# Mutating a helical minibinder against a Kineococcus restriction subunit

The starting design is a 68-residue minibinder with two helices, the first rich in lysine, and it has no reliably predicted position on its target. That target is restriction endonuclease subunit S from Kineococcus, or possibly one domain of it.

Target sequence: MPPPGAGEWQADAVTWLLDQAPPEFRSYAVVRHHPLLLAWLVAHHVRAQQEALRAARSTARRDLSQELPPEVAPRLFDVLDREELRLRRLARAVDLLEQAVRGRRFVPRM

Starting design: MSLLKKLKKKKLKKLKEAFILIMKYLKKKKLRYAKAGNKPMAEGFQYLIEVLQRSWKEEAEKEAKLLD

Here is the predicted structure of the unmutated complex.
């Protein structure tokens, strides 16, 4: 939820992005001064998680579903489904934040 | 009721055994990607391991409480 002030808004965006990122990003001083770079790095991080989740879901369906008790398999897929939805929402939020930092709109007012 | 408690205990044991199997497989996949030099995917599978460790621990604790 971005605040309205221009300078405060960018600082809050950086804080939020760092909260979504691996902890090591906090030690890189350069990313605090480059919100677009940070947003791009976080978007890449989220995409890698989505790909790993997709691979794990496919692997579980192919290799594990027949070995799991029938009462367990739906719980595994429920966990994966909830995480997939979380990552999709996160990726969208990072994309919208990146656009706001660039000053771009969906409709280019050219 | 005693029969119901025995069935719930058996279900909890199967849940724990399934968790061990799933974790072994995910760790193997993480290692396979790491050996192939694909660090982003290896880190992604480490993330999935951590997600499932939290979620499955919560599920097992829920089932254990239902035994009481």
């Amino acid at each position: 939820m971005p605040p309205p002030g221009a300078g405060e808004w960018q600082a809050d965006a950086v804080t939020w992005l760092l909260d979504q990122a691996p902890p090591e990003f906090r030690s890189y001083a350069v990313v605090r001064h480059h919100p677009l770079l940070l947003a791009w790095l976080v978007a890449h991080h989220v995409r890698a998680q989505q790909e790993a989740l997709r691979a794990a879901r496919s692997t579980a369906r192919r290799d594990l579903s027949q070995e799991l008790p029938p009462e367990v398999a739906p719980r595994l897929f429920d966990v994966l489904d909830r995480e997939e939805l979380r990552l999709r929402r996160l990726a969208r939020a990072v994309d919208l934040l990146e656009q706001a930092v660039r000053g771009r709109r969906f409709v280019p007012r050219m | 009721m005693s029969l119901l408690k025995k069935l719930k205990k058996k279900k909890l044991k199967k849940l724990k055994e399934a968790f061990i199997l799933i974790m072994k497989y995910l760790k193997k996949k993480k290692l396979r990607y790491a050996k192939a030099g694909n660090k982003p995917m290896a880190e992604g599978f480490q993330y999935l391991i951590e997600v499932l460790q939290r979620s499955w621990k919560e599920e097992a604790e829920k089932e254990a409480k239902l035994l009481d």

All structures and changes in binding described here are computed, not measured. Each round mutates the current lead, the best design so far, and is judged against it.

## Along the two binder helices

Round 1 makes K11Q in helix 1, and the model's estimate of binding moves downward from the starting design. Glutamine keeps a long polar side chain but gives up the positive charge. Neither version docks convincingly, so no contact accounts for the drop.

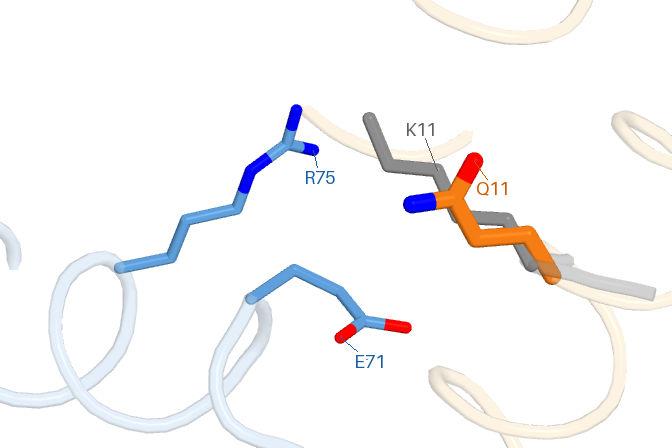
K11Q near target E71 and R75, with the old side chain in gray, the new one in orange and target residues in blue. In every panel, a dashed line is a polar contact in that particular model; the text follows the consensus of the predictions, so the two can differ.

In round 2, predicted binding after M41F and E63D is weaker. Both are in helix 2, where a flexible methionine becomes a rigid ring and an acid gets shorter. The placement remains uncertain, and the two effects cannot be separated.

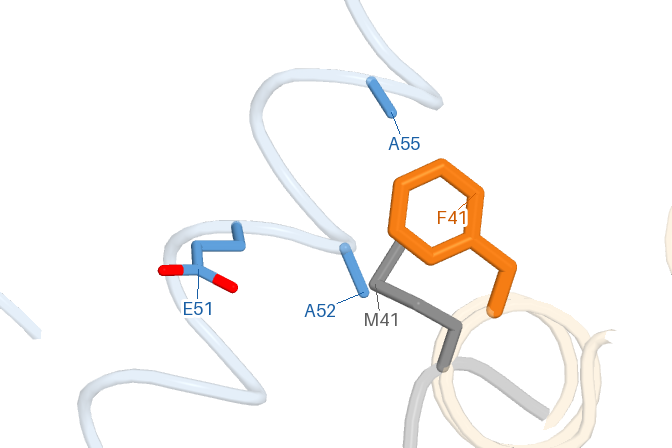
M41F with target E51, A52 and A55.

Round 3 pairs L48F with S55L, and computed binding goes down. These mutations add hydrophobic bulk two turns apart on helix 2. Such surface helps only if it has somewhere to fit, and no dependable interface emerges.

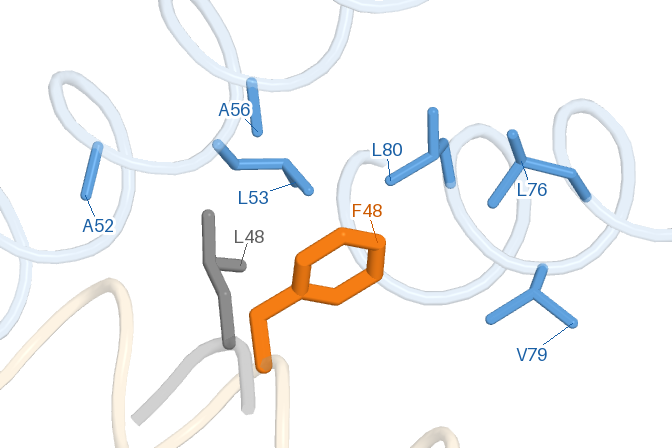
L48F with target A52, L53, A56, L76, V79 and L80.

With V51I in round 4, the model moves binding neither up nor down to any real degree. This helix 2 side chain gains one carbon and stays branched and hydrophobic. The binder still has no settled position.

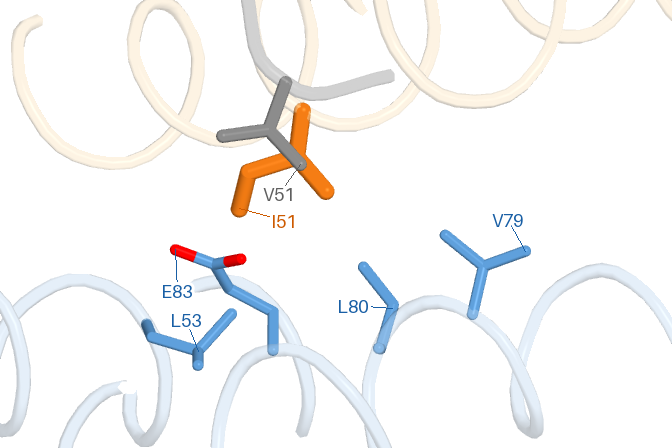
V51I with target L53, V79, L80 and E83.

In round 5, binding after Y47F is predicted to be weaker. The ring on helix 2 stays and only its hydroxyl goes. That hints at a use for the hydroxyl, although the docking is too uncertain to identify a partner.

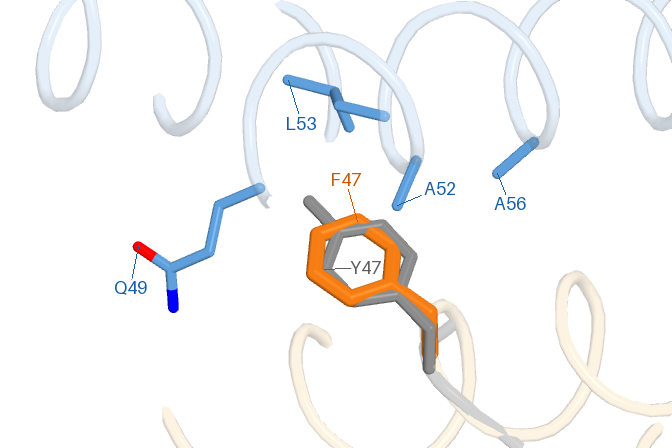
Y47F with target Q49, A52, L53 and A56, the old binder laid onto the new pose.

Round 6 combines L21R and E59Q, and modelled binding stays roughly put. Adding an arginine to helix 1 and removing an acid from helix 2 both make the binder more positive, without fixing its placement. Each could be harmless, or their effects could cancel.

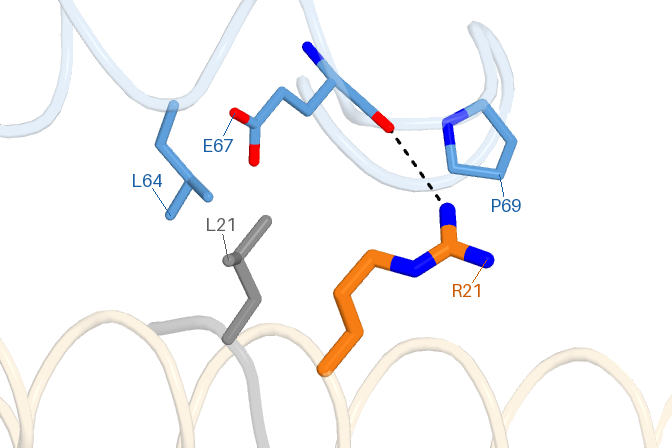
L21R with target L64, E67 and P69.

Round 7 tries L21R with Y25E, and the prediction for binding moves downward. An acid replaces the aromatic ring one turn along helix 1 from the arginine. Since L21R was tolerated in round 6, suspicion falls on Y25E, but the accompanying mutations differ and there is no trustworthy interface to inspect.

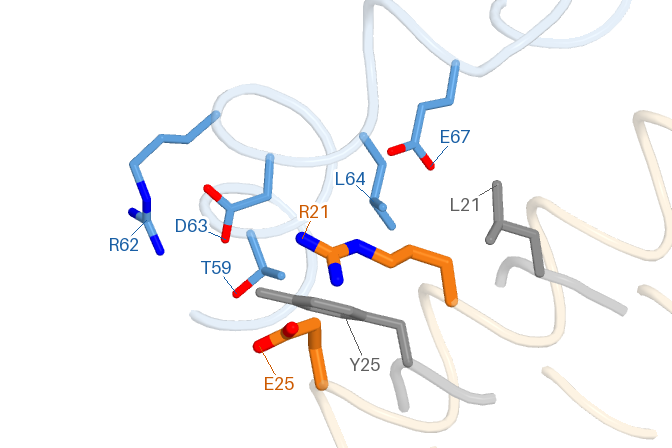
Y25E and L21R with target T59, R62, D63, L64 and E67.

Expected binding after E59K, in round 8, is weaker. This reverses a charge on helix 2 of an already basic binder. With the complex unresolved before and after, the cause remains open.

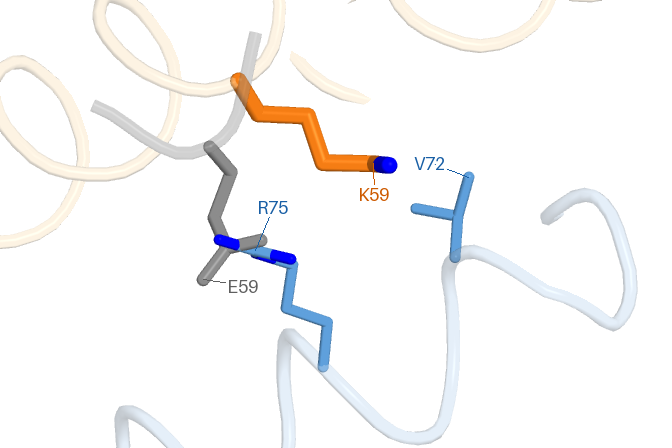
E59K with target V72 and R75.

Round 9 makes V51K, and predicted binding goes down, again without a credible docking. Position 51 of helix 2 accepted isoleucine, so it may prefer a hydrophobic side chain to a long, charged one.

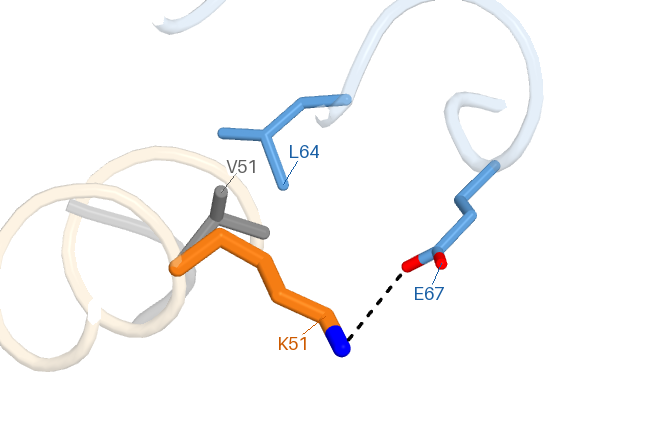
V51K with target L64 and E67, the old binder laid onto the new pose.

Round 10 puts K9I in helix 1 alongside Y47F, and the model shifts binding downward. The placement is still undefined. Y47F scored poorly alone, and swapping a lysine for a hydrophobic residue does not rescue it.

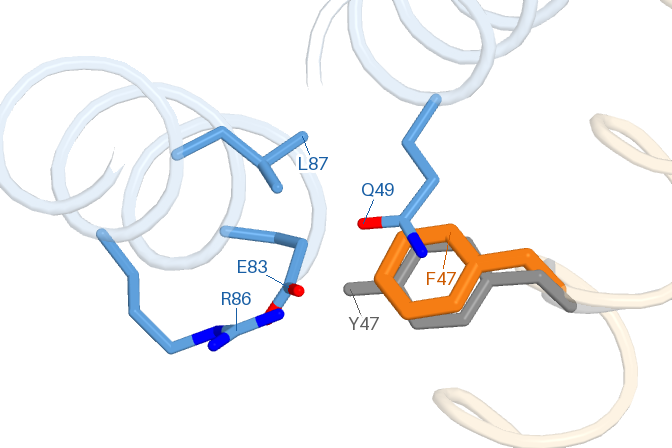
Y47F with target Q49, E83, R86 and L87.

## The middle of helix 2

In round 11, predicted binding after L52V and S55E is much stronger, and this design becomes the current lead. For the first time, the binder docks in a well-defined way. Its E55 lies against target V79 and forms a salt bridge with target R82, though it also comes near the like charge of target E83. Binder V52 only grazes target L76 and V79.

Glutamate can cover a hydrophobic neighbour with its stem while reaching an arginine with its tip, which serine is too short to do. The smaller valine may also let the helices approach more closely. Neither mutation is tested alone, so the credit belongs to the pair.

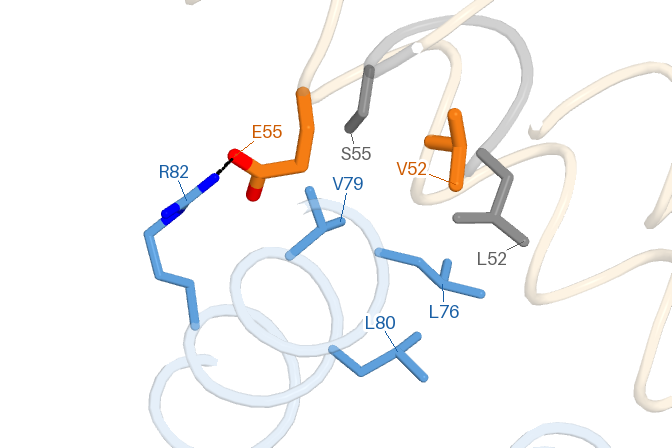
S55E and L52V with target L76, V79, L80 and R82.

Round 12 makes L48Y on this new lead, and computed binding goes down sharply. The binder's leucine rested against target A56 and L80, whereas with tyrosine the reliable docking disappears. A large ring with a polar tip probably does not fit this close hydrophobic contact, consistent with the earlier result for the pair containing L48F.

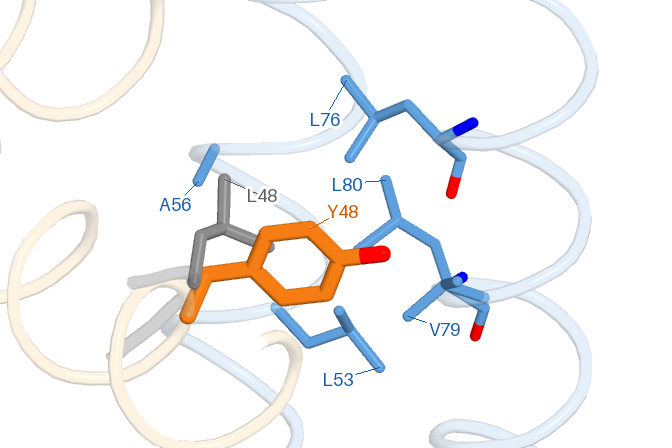
L48Y with target L53, A56, L76, V79 and L80, the variant laid onto the earlier design's pose.

## The end of helix 1 and the middle of helix 2

For R32M in round 13, modelled binding moves neither up nor down appreciably, and the lead is unchanged. The arginine, late in helix 1, only brushed target E67, and methionine makes no lasting contact. So marginal an interaction apparently costs little to remove.

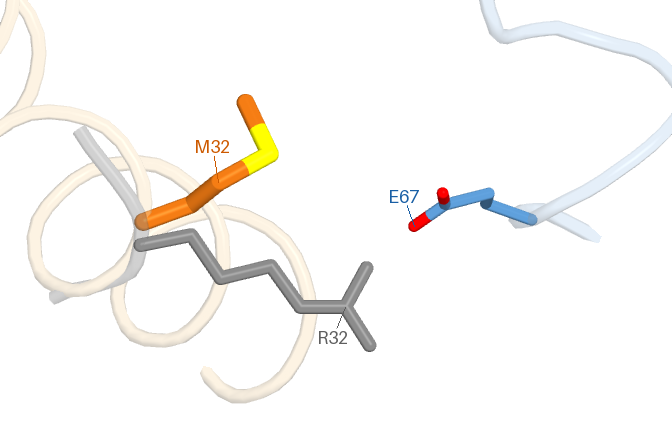
R32M with target E67.

In round 14, binding after Y47V and R54Q is predicted to be much weaker. In the lead, binder Y47 lies against target Q49, L53 and E83 and hydrogen-bonds to E83. Binder R54 forms a salt bridge with that same glutamate, despite sitting near the positive target R86.

The mutations remove both the ring and the charge, and the binder no longer holds a dependable position. Losing these partners for target E83 is a plausible cause, though the blame cannot be divided. The hydrogen bond also offers a possible reason, in hindsight, for the poor showing of Y47F.

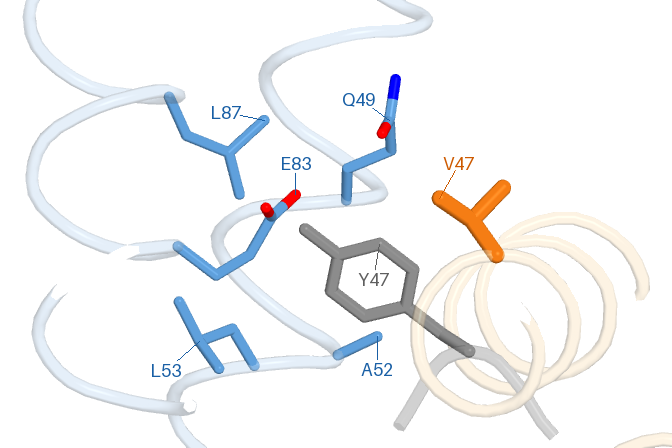
Y47V with target Q49, A52, L53, E83 and L87.

Round 15 makes Y33L near the end of helix 1, and predicted binding goes up, so the mutation joins the current lead. The tyrosine sat against target T59, while leucine has no persistent target contact. Binder L48 also loses touch with target L80. These contacts do not explain the gain. Leucine favors helices and might steady the binder itself, but that is conjecture.

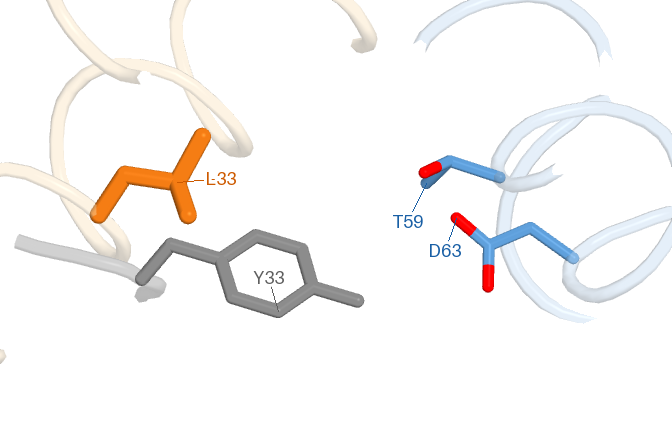
Y33L with target T59 and D63.

## Facing target D63 to L68

Round 16 combines Y25L and F45Y, and the model moves binding steeply downward. On helix 1, binder Y25 hydrogen-bonded to target D63 and lay against D63, E67, L68 and L76. Leucine reaches target L64, E67 and L68 but has no hydrogen bond. On helix 2, the ring at position 45 shifts from target A56 and T59 to T59 and L64.

The changes spread. Binder K28 and R32 lose the salt bridges they make to target E67 in this lead, and binder K29 loses its bridge to target D63. New packing, of binder I22, K29 and L48 on target L68, L64 and L80 respectively, evidently does not compensate. The binder seems to have shifted at the expense of its charge pairing, and either mutation could be responsible.

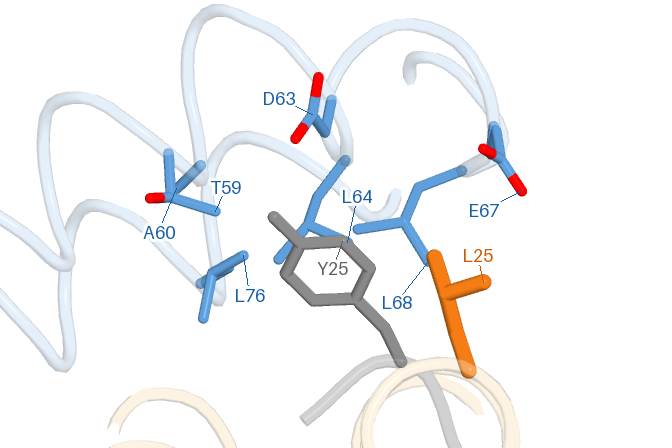
Y25L with target T59, A60, D63, L64, E67, L68 and L76.

In round 17, expected binding after Y25H is about the same, and the lead keeps its tyrosine. Histidine stays against target E67 and L68 but gives up target L76 and D63, hydrogen bond included. Binder K28 again loses its bridge to target E67, while binder K29 gains packing on target D63 and binder M41 on target A56 and T59.

Neither that hydrogen bond nor the K28 bridge therefore looks essential. A polar aromatic ring may be enough at position 25, which would fit the poorer results for the pairs containing glutamate or leucine there.

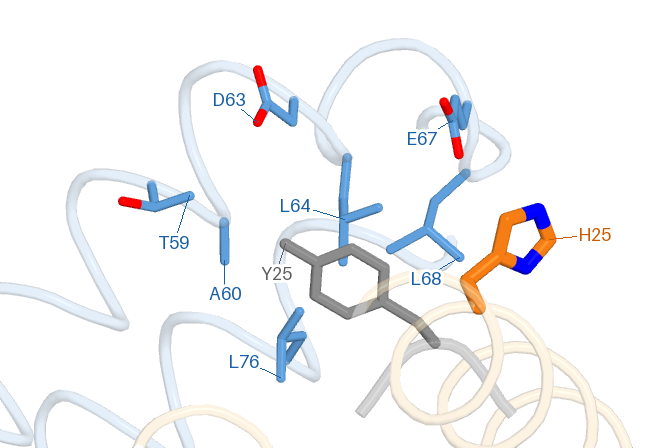
Y25H with target T59, A60, D63, L64, E67, L68 and L76.

## Facing target L53, A56 and R75 to E83

Round 18 pairs L15Q with V51I, and computed binding goes down. Position 15 of helix 1 only skims target R75 with either side chain, and position 51 rests on target E83 in both designs. Binder L48 even regains target L80, so the contacts give no clear reason for the loss. V51I was neutral earlier, but in a design without a stable docking, so it cannot be cleared here.

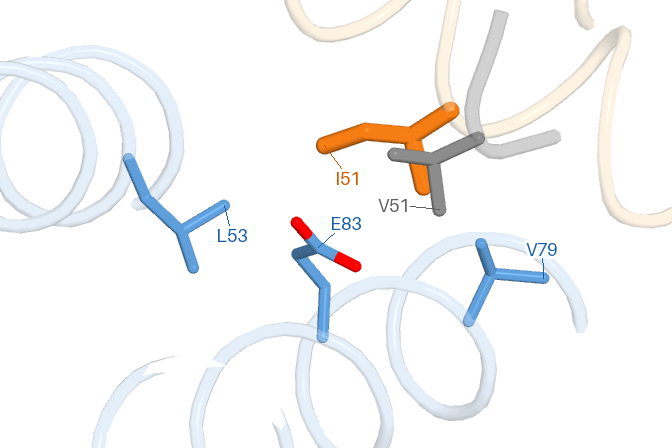
V51I with target L53, V79 and E83.

With L48V in round 19, the model moves binding upward, and the mutation is kept. The binder's leucine touched target L53 and A56, while valine keeps only A56. Taken with the aromatic variants, this suggests that space is tight and a smaller side chain lets helix 2 sit more comfortably.

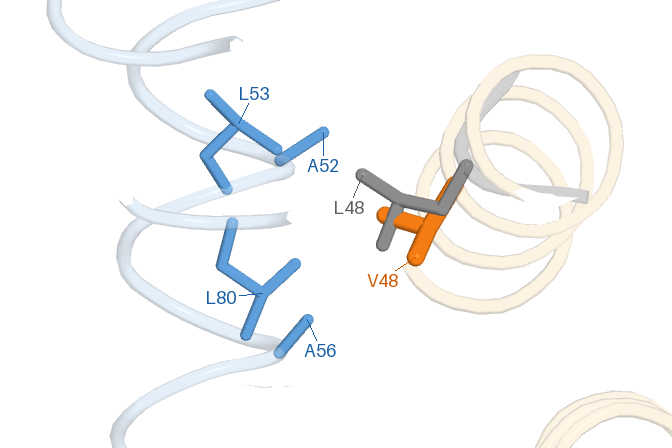
L48V with target A52, L53, A56 and L80.

## The whole interface

The best design overall comes from round 19 and carries Y33L, L48V, L52V and S55E. It has a confidently modelled interface and far better predicted binding than the start.

Final design: MSLLKKLKKKKLKKLKEAFILIMKYLKKKKLRLAKAGNKPMAEGFQYVIEVVQREWKEEAEKEAKLLD

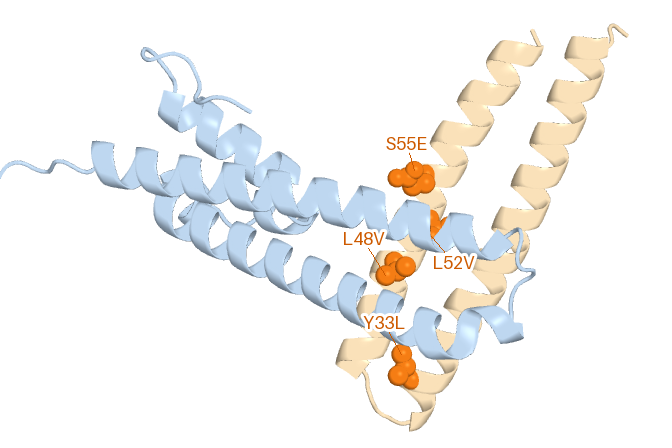
The final complex, with the target in pale blue, the binder in pale orange and side chains that differ from the start as orange spheres.

The predictions favor a binder that covers the target's hydrophobic helical surface and pairs with the charges at either end. On helix 1, binder A18, L21, I22 and L26 together cover target P69, V72, R75 and L76, though their individual contributions are not established. Position 25 appears to suit a polar aromatic, tyrosine or histidine, against target E67 and L68. Beside it, binder K28 and K29 supply positive charge to the acidic patch of target D63 and E67.

On helix 2, binder F45 covers target A56 and T59, and position 48 does best with a compact hydrophobic residue against target A56. Position 51 keeps its valine against target E83. The predictions favor retaining binder Y47 and R54 as polar partners for that glutamate, and combining valine at 52 with a glutamate at 55 that reaches target R82.

They argue against an aromatic ring at binder position 48, lysine at 51, removing the hydroxyl of Y47, and combinations that break up the salt bridges around target D63 and E67. Extra contact is not a goal in itself, since both Y33L and L48V improve predicted binding while touching less of the target.